Interviewer: The target is an SLH domain-containing protein from Bartonella, possibly just one domain of it: MATWEKNGVTDFTEIGKALLECGMPTPYDVDPESRKLSYNAIATIEACMVQAGFRDKVGGGTWCENHKAEDLLICRPGAVVPQRSVKKRLNSPFCKKYKNSRKCQP

The starting design is an 87-residue minibinder: MFKYKEKVTFSNGSIVEVKTDDKILIAIMGEIIMNVLIAFNVKPLPNGKYEYSGSYSELIKEIKKELEEFKKEHPDAKISLKFTLKN

Computed backbone of the complex, before any changes:
Amino acid sequence: MATWEKNGVTDFTEIGKALLECGMPTPYDVDPESRKLSYNAIATIEACMVQAGFRDKVGGGTWCENHKAEDLLICRPGAVVPQRSVKKRLNSPFCKKYKNSRKCQP
Amino acid sequence: MFKYKEKVTFSNGSIVEVKTDDKILIAIMGEIIMNVLIAFNVKPLPNGKYEYSGSYSELIKEIKKELEEFKKEHPDAKISLKFTLKN
């Protein structure tokens, strides 16, 4: 989450919204719900974040680069990267439980 | 007495300390702290402390903001947040 920035700005509320809109069940990596994600789902979320204009501040290679042996569907040439979805965020497990979170406001 | 604690100590003597009885919440609060440290380019030192070349006041203010918002999301949880700022 905090490894992301957009337009040189780190805004944790907007990063959390984007992560949820890209398919994260919660905005926290250590949350048990987030730890259930498949490698393909993690790579898909990463690609969606990049497509949305976020950049990884730390670097260290993409999930696809680091997991080539897995032959993930999202990592194949021509794979379609899903766009952010506000509906997906608002219907996420996180937003169903924490409706008043700033990350769960339209 | 809380079951779980996370304490981050800075080279200038500033401290962020979080406590709770929930194993998952302590892990998440640790993640929140570390995410702010990364965003501010804070450097870990070999002695286990952290060093920031900028304003500790602004760093601690941002950590506090994110942790207080997290605490509001968990009104039924017992969460202790303690911030000590040295200038």
């Amino acid at each position: 989450m905090a490894t992301w920035e957009k337009n040189g700005v780190t805004d944790f509320t907007e990063i959390g919204k984007a992560l949820l809109e890209c398919g994260m069940p919660t905005p926290y990596d250590v949350d048990p719900e987030s730890r259930k994600l498949s490698y393909n789902a993690i790579a898909t979320i990463e690609a969606c974040m990049v497509q949305a204009g976020f950049r990884d501040k730390v670097g260290g290679g993409t999930w696809c680069e680091n997991h080539k042996a897995e032959d993930l569907l999202i990592c194949r040439p021509g794979a379609v990267v899903p766009q952010r979805s506000v509906k997906k965020r608002l219907n996420s497990p996180f937003c169903k439980k924490y409706k008043n979170s700033r990350k769960c406001q339209p | 007495m809380f079951k779980y604690k996370e304490k981050v100590t800075f080279s200038n003597g500033s401290i962020v300390e979080v406590k709770t009885d929930d194993k998952i919440l302590i892990a998440i609060m640790g993640e929140i702290i570390m995410n702010v440290l990364i965003a501010f380019n804070v450097k870990p030192l070999p002695n286990g402390k952290y060093e920031y070349s900028g304003s500790y006041s602004e760093l601690i203010k941002e950590i506090k903001k994110e942790l207080e918002e997290f605490k509001k999301e968990h009104p039924d949880a017992k969460i202790s947040l303690k911030f000590t700022l040295k200038n």

Where do they meet?

Designer: The binder's first helix lies against target loops around Thr10 and Tyr28 to Asp31, and against the target's helical Phe12. Its second helix reaches target Phe12, Ser101 and Arg102. All structures and binding effects here are predicted from computer models, not measured.

Interviewer: Take E31Q with K82R. Binder Glu31 hydrogen-bonds to the backbone of target Asp29 and Val30, while Lys82 has no steady contact. Is binding enhanced?

Designer: No, it is predicted to diminish. Gln31 keeps the Val30 bond but trades the Asp29 backbone bond for one to that side chain. The backbone bond may outweigh relief from neighboring negative charges, though K82R could contribute.

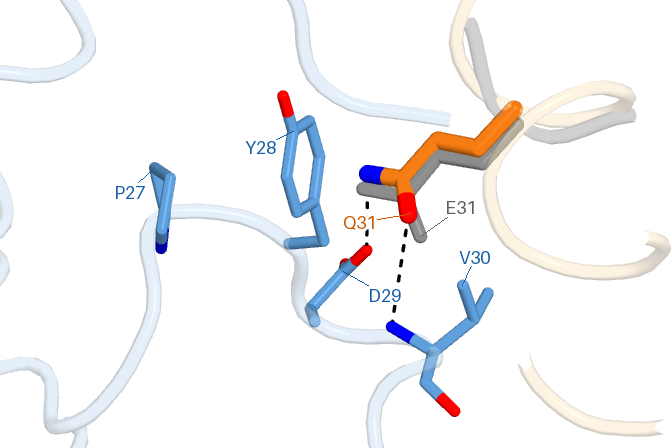
E31Q beside target Tyr28, Asp29 and Val30, with the old side chain gray, the new one orange and target residues blue. Dashes in these pictures mark polar contacts in a single prediction; the text goes by what most predictions agree on, which may be fewer bonds.

Interviewer: Judge A39W. Binder Ala39 touches target Thr10, and its backbone hydrogen-bonds to target Lys57. Does binding drop?

Designer: Yes, predicted binding drops. Trp39 touches target Thr10 and Phe12, but the Lys57 bond goes. The rigid ring may be too bulky here.

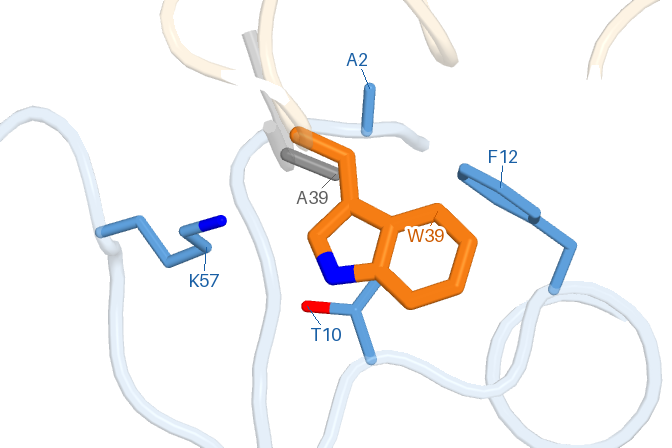
A39W near target Thr10, Phe12 and Lys57.

Interviewer: Binder Ala27 rests on target Val30. With A27P, does the binder become less sticky?

Designer: No, it is modelled as about equally sticky. Pro27 still meets Val30, and binder Glu66 gains a salt bridge to target Arg102. Proline may be tolerated this early in the helix, but it isn't carried forward.

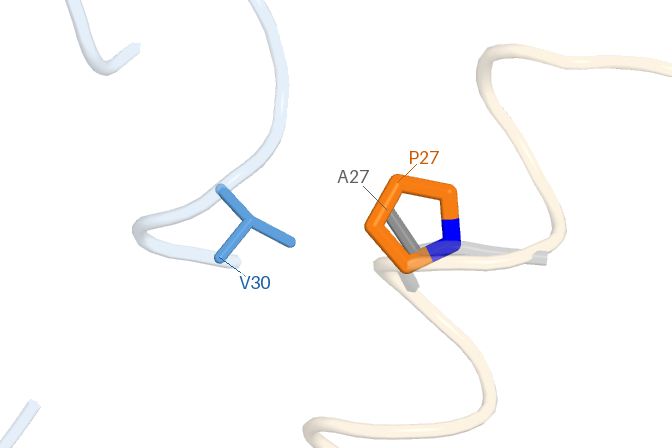
A27P beside target Val30.

Interviewer: E69W replaces a binder glutamate that forms a salt bridge with target Arg102. Should I worry?

Designer: No, predicted binding hardly moves, and the start remains the running best. Trp69 lies against Arg102 while binder Glu66 and Glu73 form salt bridges to it, which probably compensates.

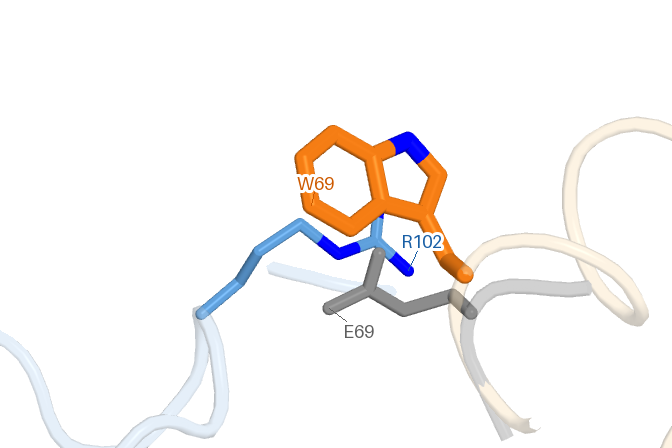
E69W beside target Arg102.

Interviewer: E31L with N35F changes binder Glu31, on the target's Asp29 and Val30 backbone, and Asn35, on target Phe12. Does this variant enhance binding?

Designer: No, predicted binding is greatly diminished. The binder can't be placed reliably, so there are no contacts to interpret. Leucine's side chain cannot hydrogen-bond and phenylalanine may crowd the site, but I can't separate their effects.

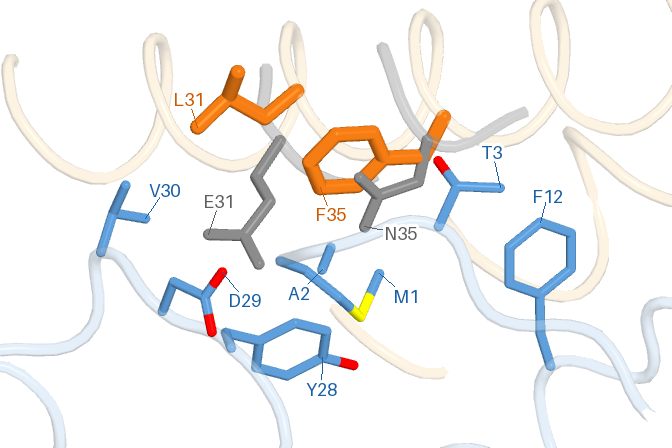
E31L and N35F with target Phe12, Tyr28, Asp29 and Val30.

Interviewer: Consider N35A with E62Q. Binder Asn35 sits against target Phe12, which Glu62 only grazes. Does binding fall?

Designer: No, it holds about steady in the prediction, and neither replacement is kept. Ala35 touches target Ala2 and Phe12, while Gln62 has no lasting contact. The asparagine's amide appears dispensable.

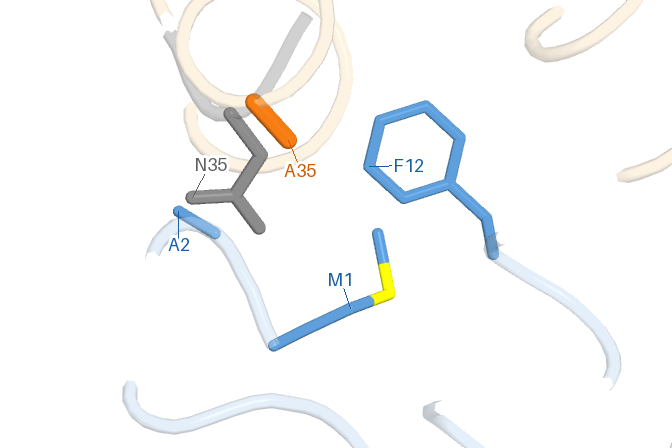
N35A near target Met1, Ala2 and Phe12.

Interviewer: With A27V and N35W, at the positions touching target Val30 and Phe12, is the binder less sticky?

Designer: Yes, far less sticky, by prediction. Val27 stays on Val30, Trp35 spans target Met1, Phe12 and Tyr28, and binder Glu73 gains a salt bridge to target Lys103. I suspect excess bulk at 35 despite the added contacts, but the valine could matter too.

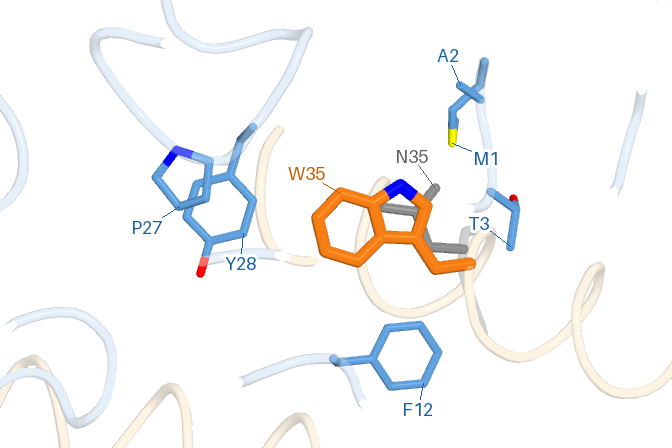
N35W among target Met1, Phe12 and Tyr28.

Interviewer: Binder Lys65 just brushes target Arg102. Is K65Y any cause for concern?

Designer: No, it is predicted to leave binding much as it is, so Lys65 stays. Tyr65 hydrogen-bonds to Arg102, but that may merely replace a bond to water.

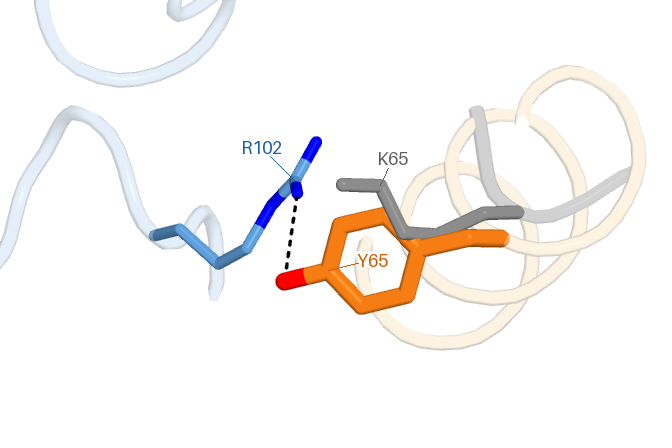
K65Y beside target Arg102.

Interviewer: N35D with A39L changes the binder's Asn35, on target Phe12, and Ala39, on target Thr10 and Lys57. Is binding enhanced?

Designer: Yes, predicted binding is enhanced, and this becomes the running best. Asp35 hydrogen-bonds to the backbone of target Met1 and Ala2, and Leu39 covers Thr10 and Phe12. A carboxylate suits backbone NH groups and leucine suits an aromatic face, so both may help. Elsewhere, binder Leu25 meets target Tyr98, Glu66 pairs with target Arg102, and Ile38 shifts from target Thr3 to Ala2. Binder Val36 and Phe70 lose their contacts.

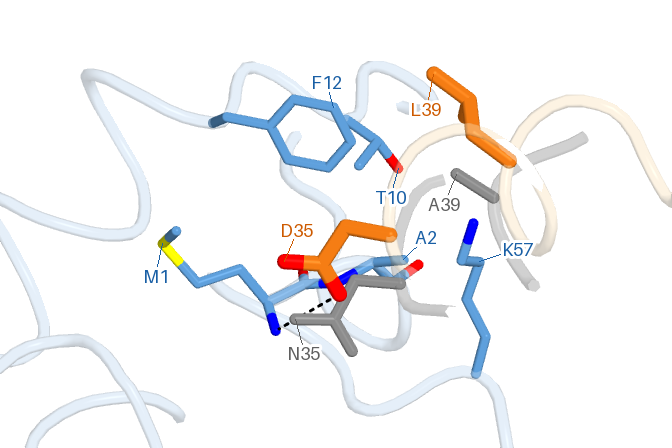
N35D and A39L near target Met1, Ala2, Thr10 and Phe12.

Interviewer: On that design, judge I38Y with E66D. Binder Ile38 touches target Ala2, and Glu66 meets target Phe12 and Arg102. Does binding drop?

Designer: Yes, predicted binding drops steeply. Tyr38 touches target Ala2 and Thr3, Asp66 lacks the salt bridge, and binder Asp35 loses both backbone bonds. Tyrosine may displace the start of the target chain, while aspartate may be too short to reach the arginine.

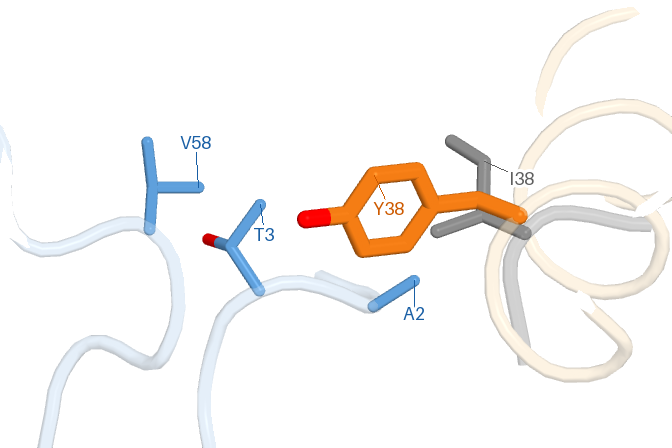
I38Y near target Ala2, Thr3 and Val58.

Interviewer: Binder Gly30 has no regular partner, and Leu39 covers target Thr10 and Phe12. Do G30H and L39A make the binder less sticky?

Designer: Yes, less sticky in the model. His30 finds no partner either, Ala39 keeps only Thr10, and among other shifts binder Asp35 loses its bond to target Met1. Lost leucine packing is a plausible cause, though this pair doesn't isolate it.

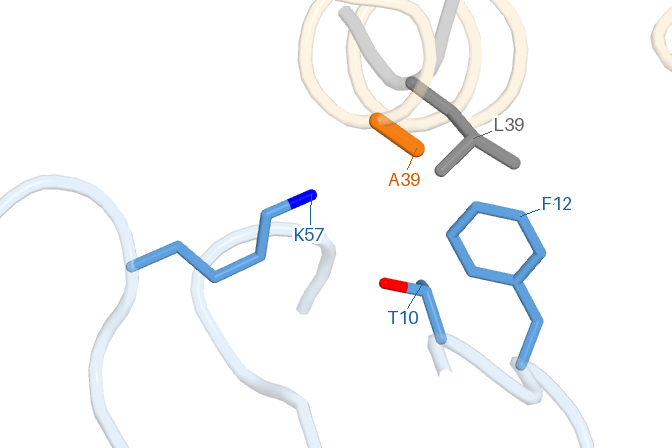
L39A near target Thr10, Phe12 and Lys57.

Interviewer: And L39A alone, trimming that same side chain on target Thr10 and Phe12? Should I worry?

Designer: Yes, binding is predicted to worsen. Ala39 touches both residues, and binder Val36 returns to Phe12, but Asp35 loses its bond to target Ala2. Leucine itself therefore matters in this design, probably by burying more surface and steadying the nearby aspartate.

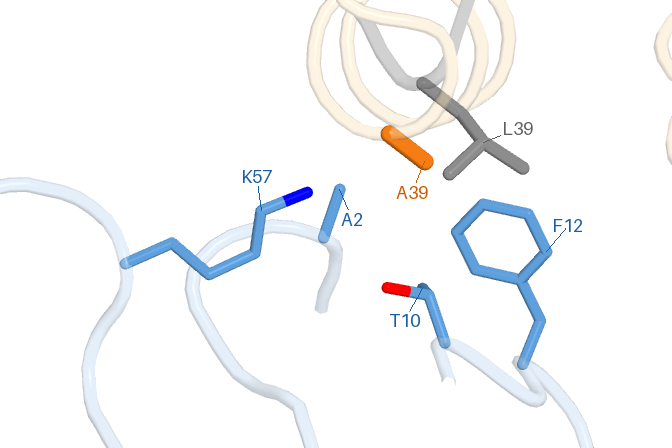
L39A with target Ala2, Thr10 and Phe12.

Interviewer: Binder Glu69 lies against target Arg102 in a salt bridge. Does E69L enhance binding?

Designer: Yes, computed binding improves, and Leu69 joins Asp35 and Leu39 in the running best. It rests on Arg102 without the charge pairing. Binder Glu66 and Glu73 already pair with that arginine, so covering its nonpolar stem may be more useful. Tryptophan's lack of benefit could reflect its shape or the earlier background.

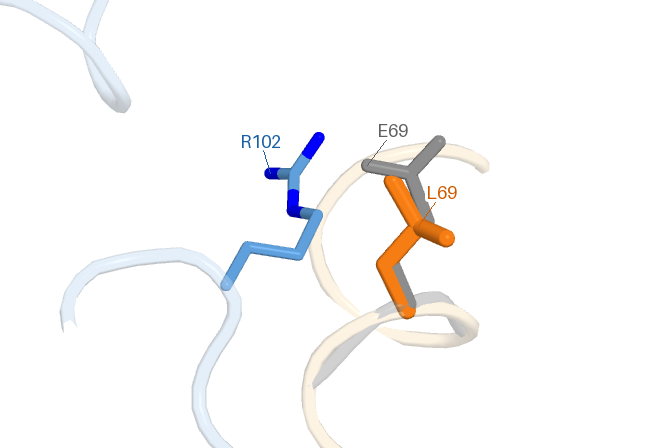
E69L beside target Arg102.

Interviewer: Judge D35N with L39A, restoring the starting residues where the binder holds target Met1, Ala2, Thr10 and Phe12. Does binding fall?

Designer: Yes, it is predicted to fall. Asn35 touches Ala2 and Phe12 without the backbone bonds, and Ala39 only skims Phe12. Since L39A is unfavorable alone, the aspartate's own share remains uncertain.

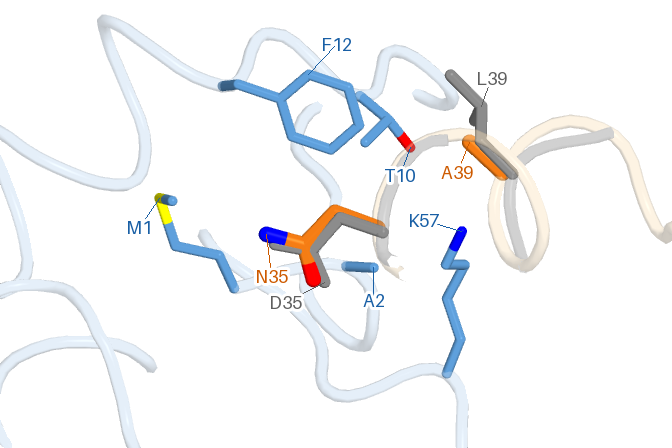
D35N and L39A near target Met1, Ala2, Thr10 and Phe12.

Interviewer: Binder Leu25 leans on target Tyr98, and Ile32 on target Tyr28. With L25D and I32L, is the binder less sticky?

Designer: Yes, it is expected to be much less sticky. Asp25 hydrogen-bonds to Tyr98, which binder Ile28 now touches too, and Leu32 stays on Tyr28. Partly burying a charge may be costly, or leucine may fit less snugly than isoleucine. The contacts don't settle it.

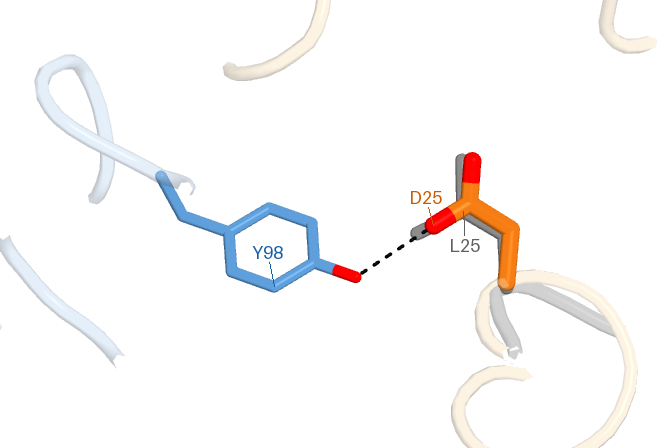
L25D beside target Tyr98.

Interviewer: E31N with L39K changes binder Glu31, bonded to the target's Asp29 and Val30 backbone, and Leu39, on target Thr10 and Phe12. Should I be concerned?

Designer: Yes, predicted binding worsens sharply. The shorter Asn31 keeps only the Asp29 backbone bond. Lys39 retains both contacts and hydrogen-bonds to the Thr10 backbone, but brings charge to a largely nonpolar patch. Either replacement could be responsible.

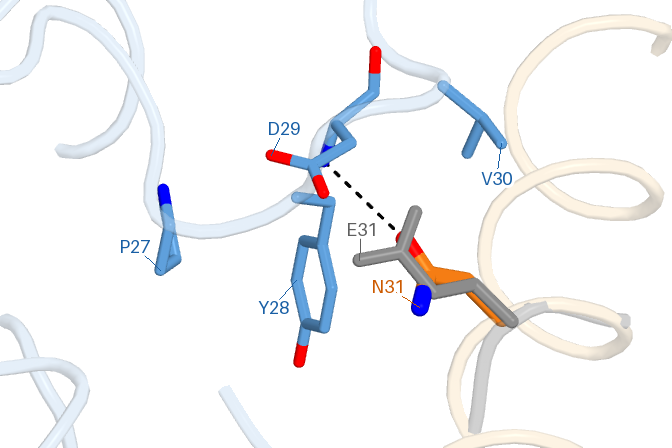
E31N beside target Tyr28, Asp29 and Val30.

Interviewer: Binder Asp35 holds the backbone of target Met1 and Ala2. Is binding enhanced by D35Y?

Designer: No, it is greatly diminished in the prediction. Tyr35 touches target Met1, Phe12 and Tyr28 but makes neither hydrogen bond. Every variant with an aromatic residue here fares far worse, while alanine is tolerated in the starting design, suggesting limited room.

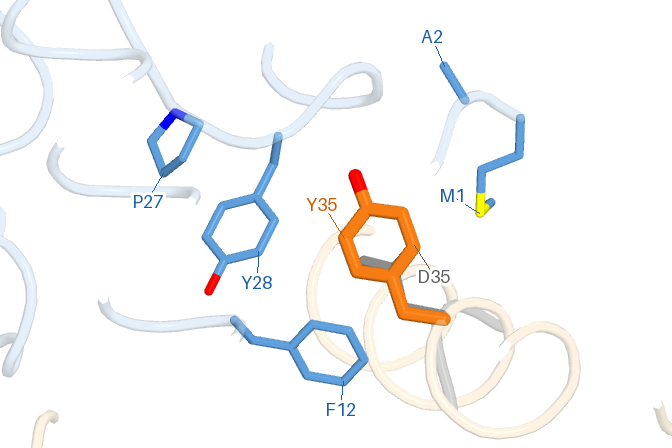
D35Y among target Met1, Ala2, Phe12 and Tyr28.

Interviewer: Judge E73P. Binder Glu73 lies along target Asn100 to Arg102, engaging both the arginine's backbone and its charge. Does binding drop?

Designer: Yes, modelled binding drops a long way. Pro73 touches only target Asn100 and Ser101. Losing the arginine probably hurts, and proline may also distort the second helix.

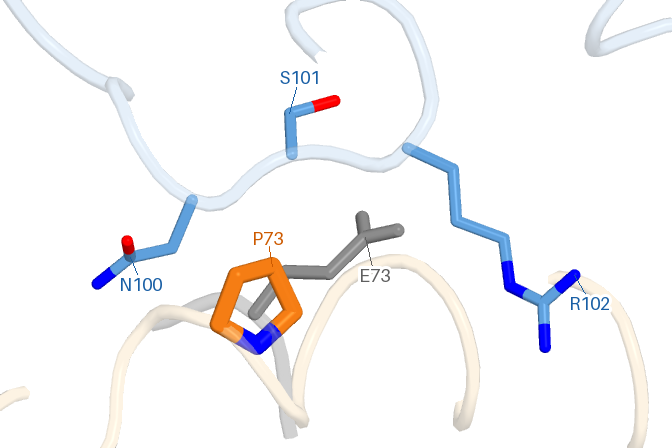
E73P near target Asn100, Ser101 and Arg102.

Interviewer: Binder Glu66 meets target Phe12 and Arg102, and the loop residue His74 rests on target Tyr98. Do E66N and H74N make the binder less sticky?

Designer: Yes, it is predicted to be less sticky. Asn66 and Asn74 scarcely reach Phe12 and Tyr98, respectively, and binder positions 66 and 73 both lose their salt bridges. Reduced packing and charge pairing probably both contribute.

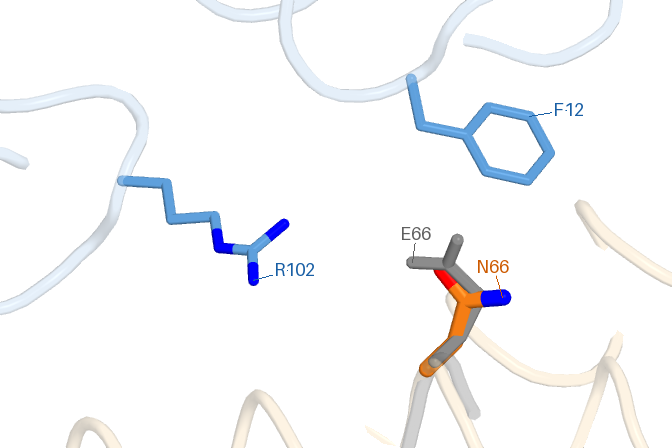
E66N near target Phe12 and Arg102.

Interviewer: Which design is best overall?

Designer: The one carrying N35D, A39L and E69L, which has a confidently modelled interface and is predicted to bind far better than the start: MFKYKEKVTFSNGSIVEVKTDDKILIAIMGEIIMDVLILFNVKPLPNGKYEYSGSYSELIKEIKKELELFKKEHPDAKISLKFTLKN

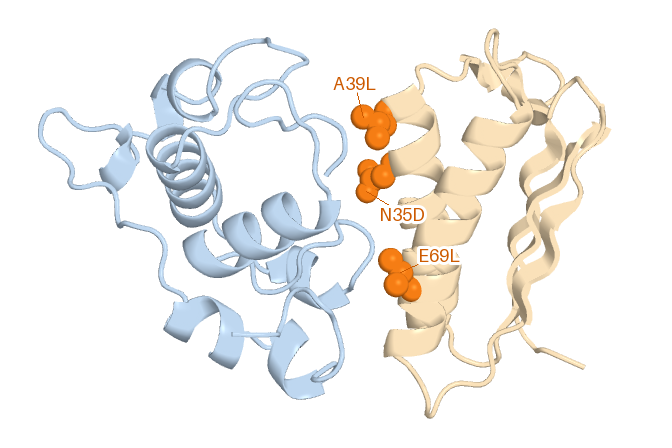
The final complex, with the target pale blue, the binder pale orange and side chains that differ from the start as orange spheres.

Interviewer: So what does this target want from a binder?

Designer: On the binder's first helix, the predictions favor carboxylates that hydrogen-bond to target backbone: Glu31 for Asp29 and Val30, and Asp35 for Met1 and Ala2. Around them they favor medium-sized nonpolar side chains, with Leu39 on target Thr10 and Phe12, Leu25 on target Tyr98, and Ile32 on target Tyr28. On the second helix, they favor Glu66 and Glu73 pairing with target Arg102 and Leu69 lying against it, followed by binder His74 on target Tyr98. The evidence is clearest at binder positions 35, 39, 69 and 73, where single replacements change the outcome.

They disfavor aromatics at 35, alanine or tryptophan at 39, and proline at 73. Paired replacements also caution against changing Glu31, shortening Glu66, enlarging Ile38, or putting charge at 25 or 39. Extra contacts seem to be a poor trade when they cost the binder its hydrogen bonds to the target's backbone.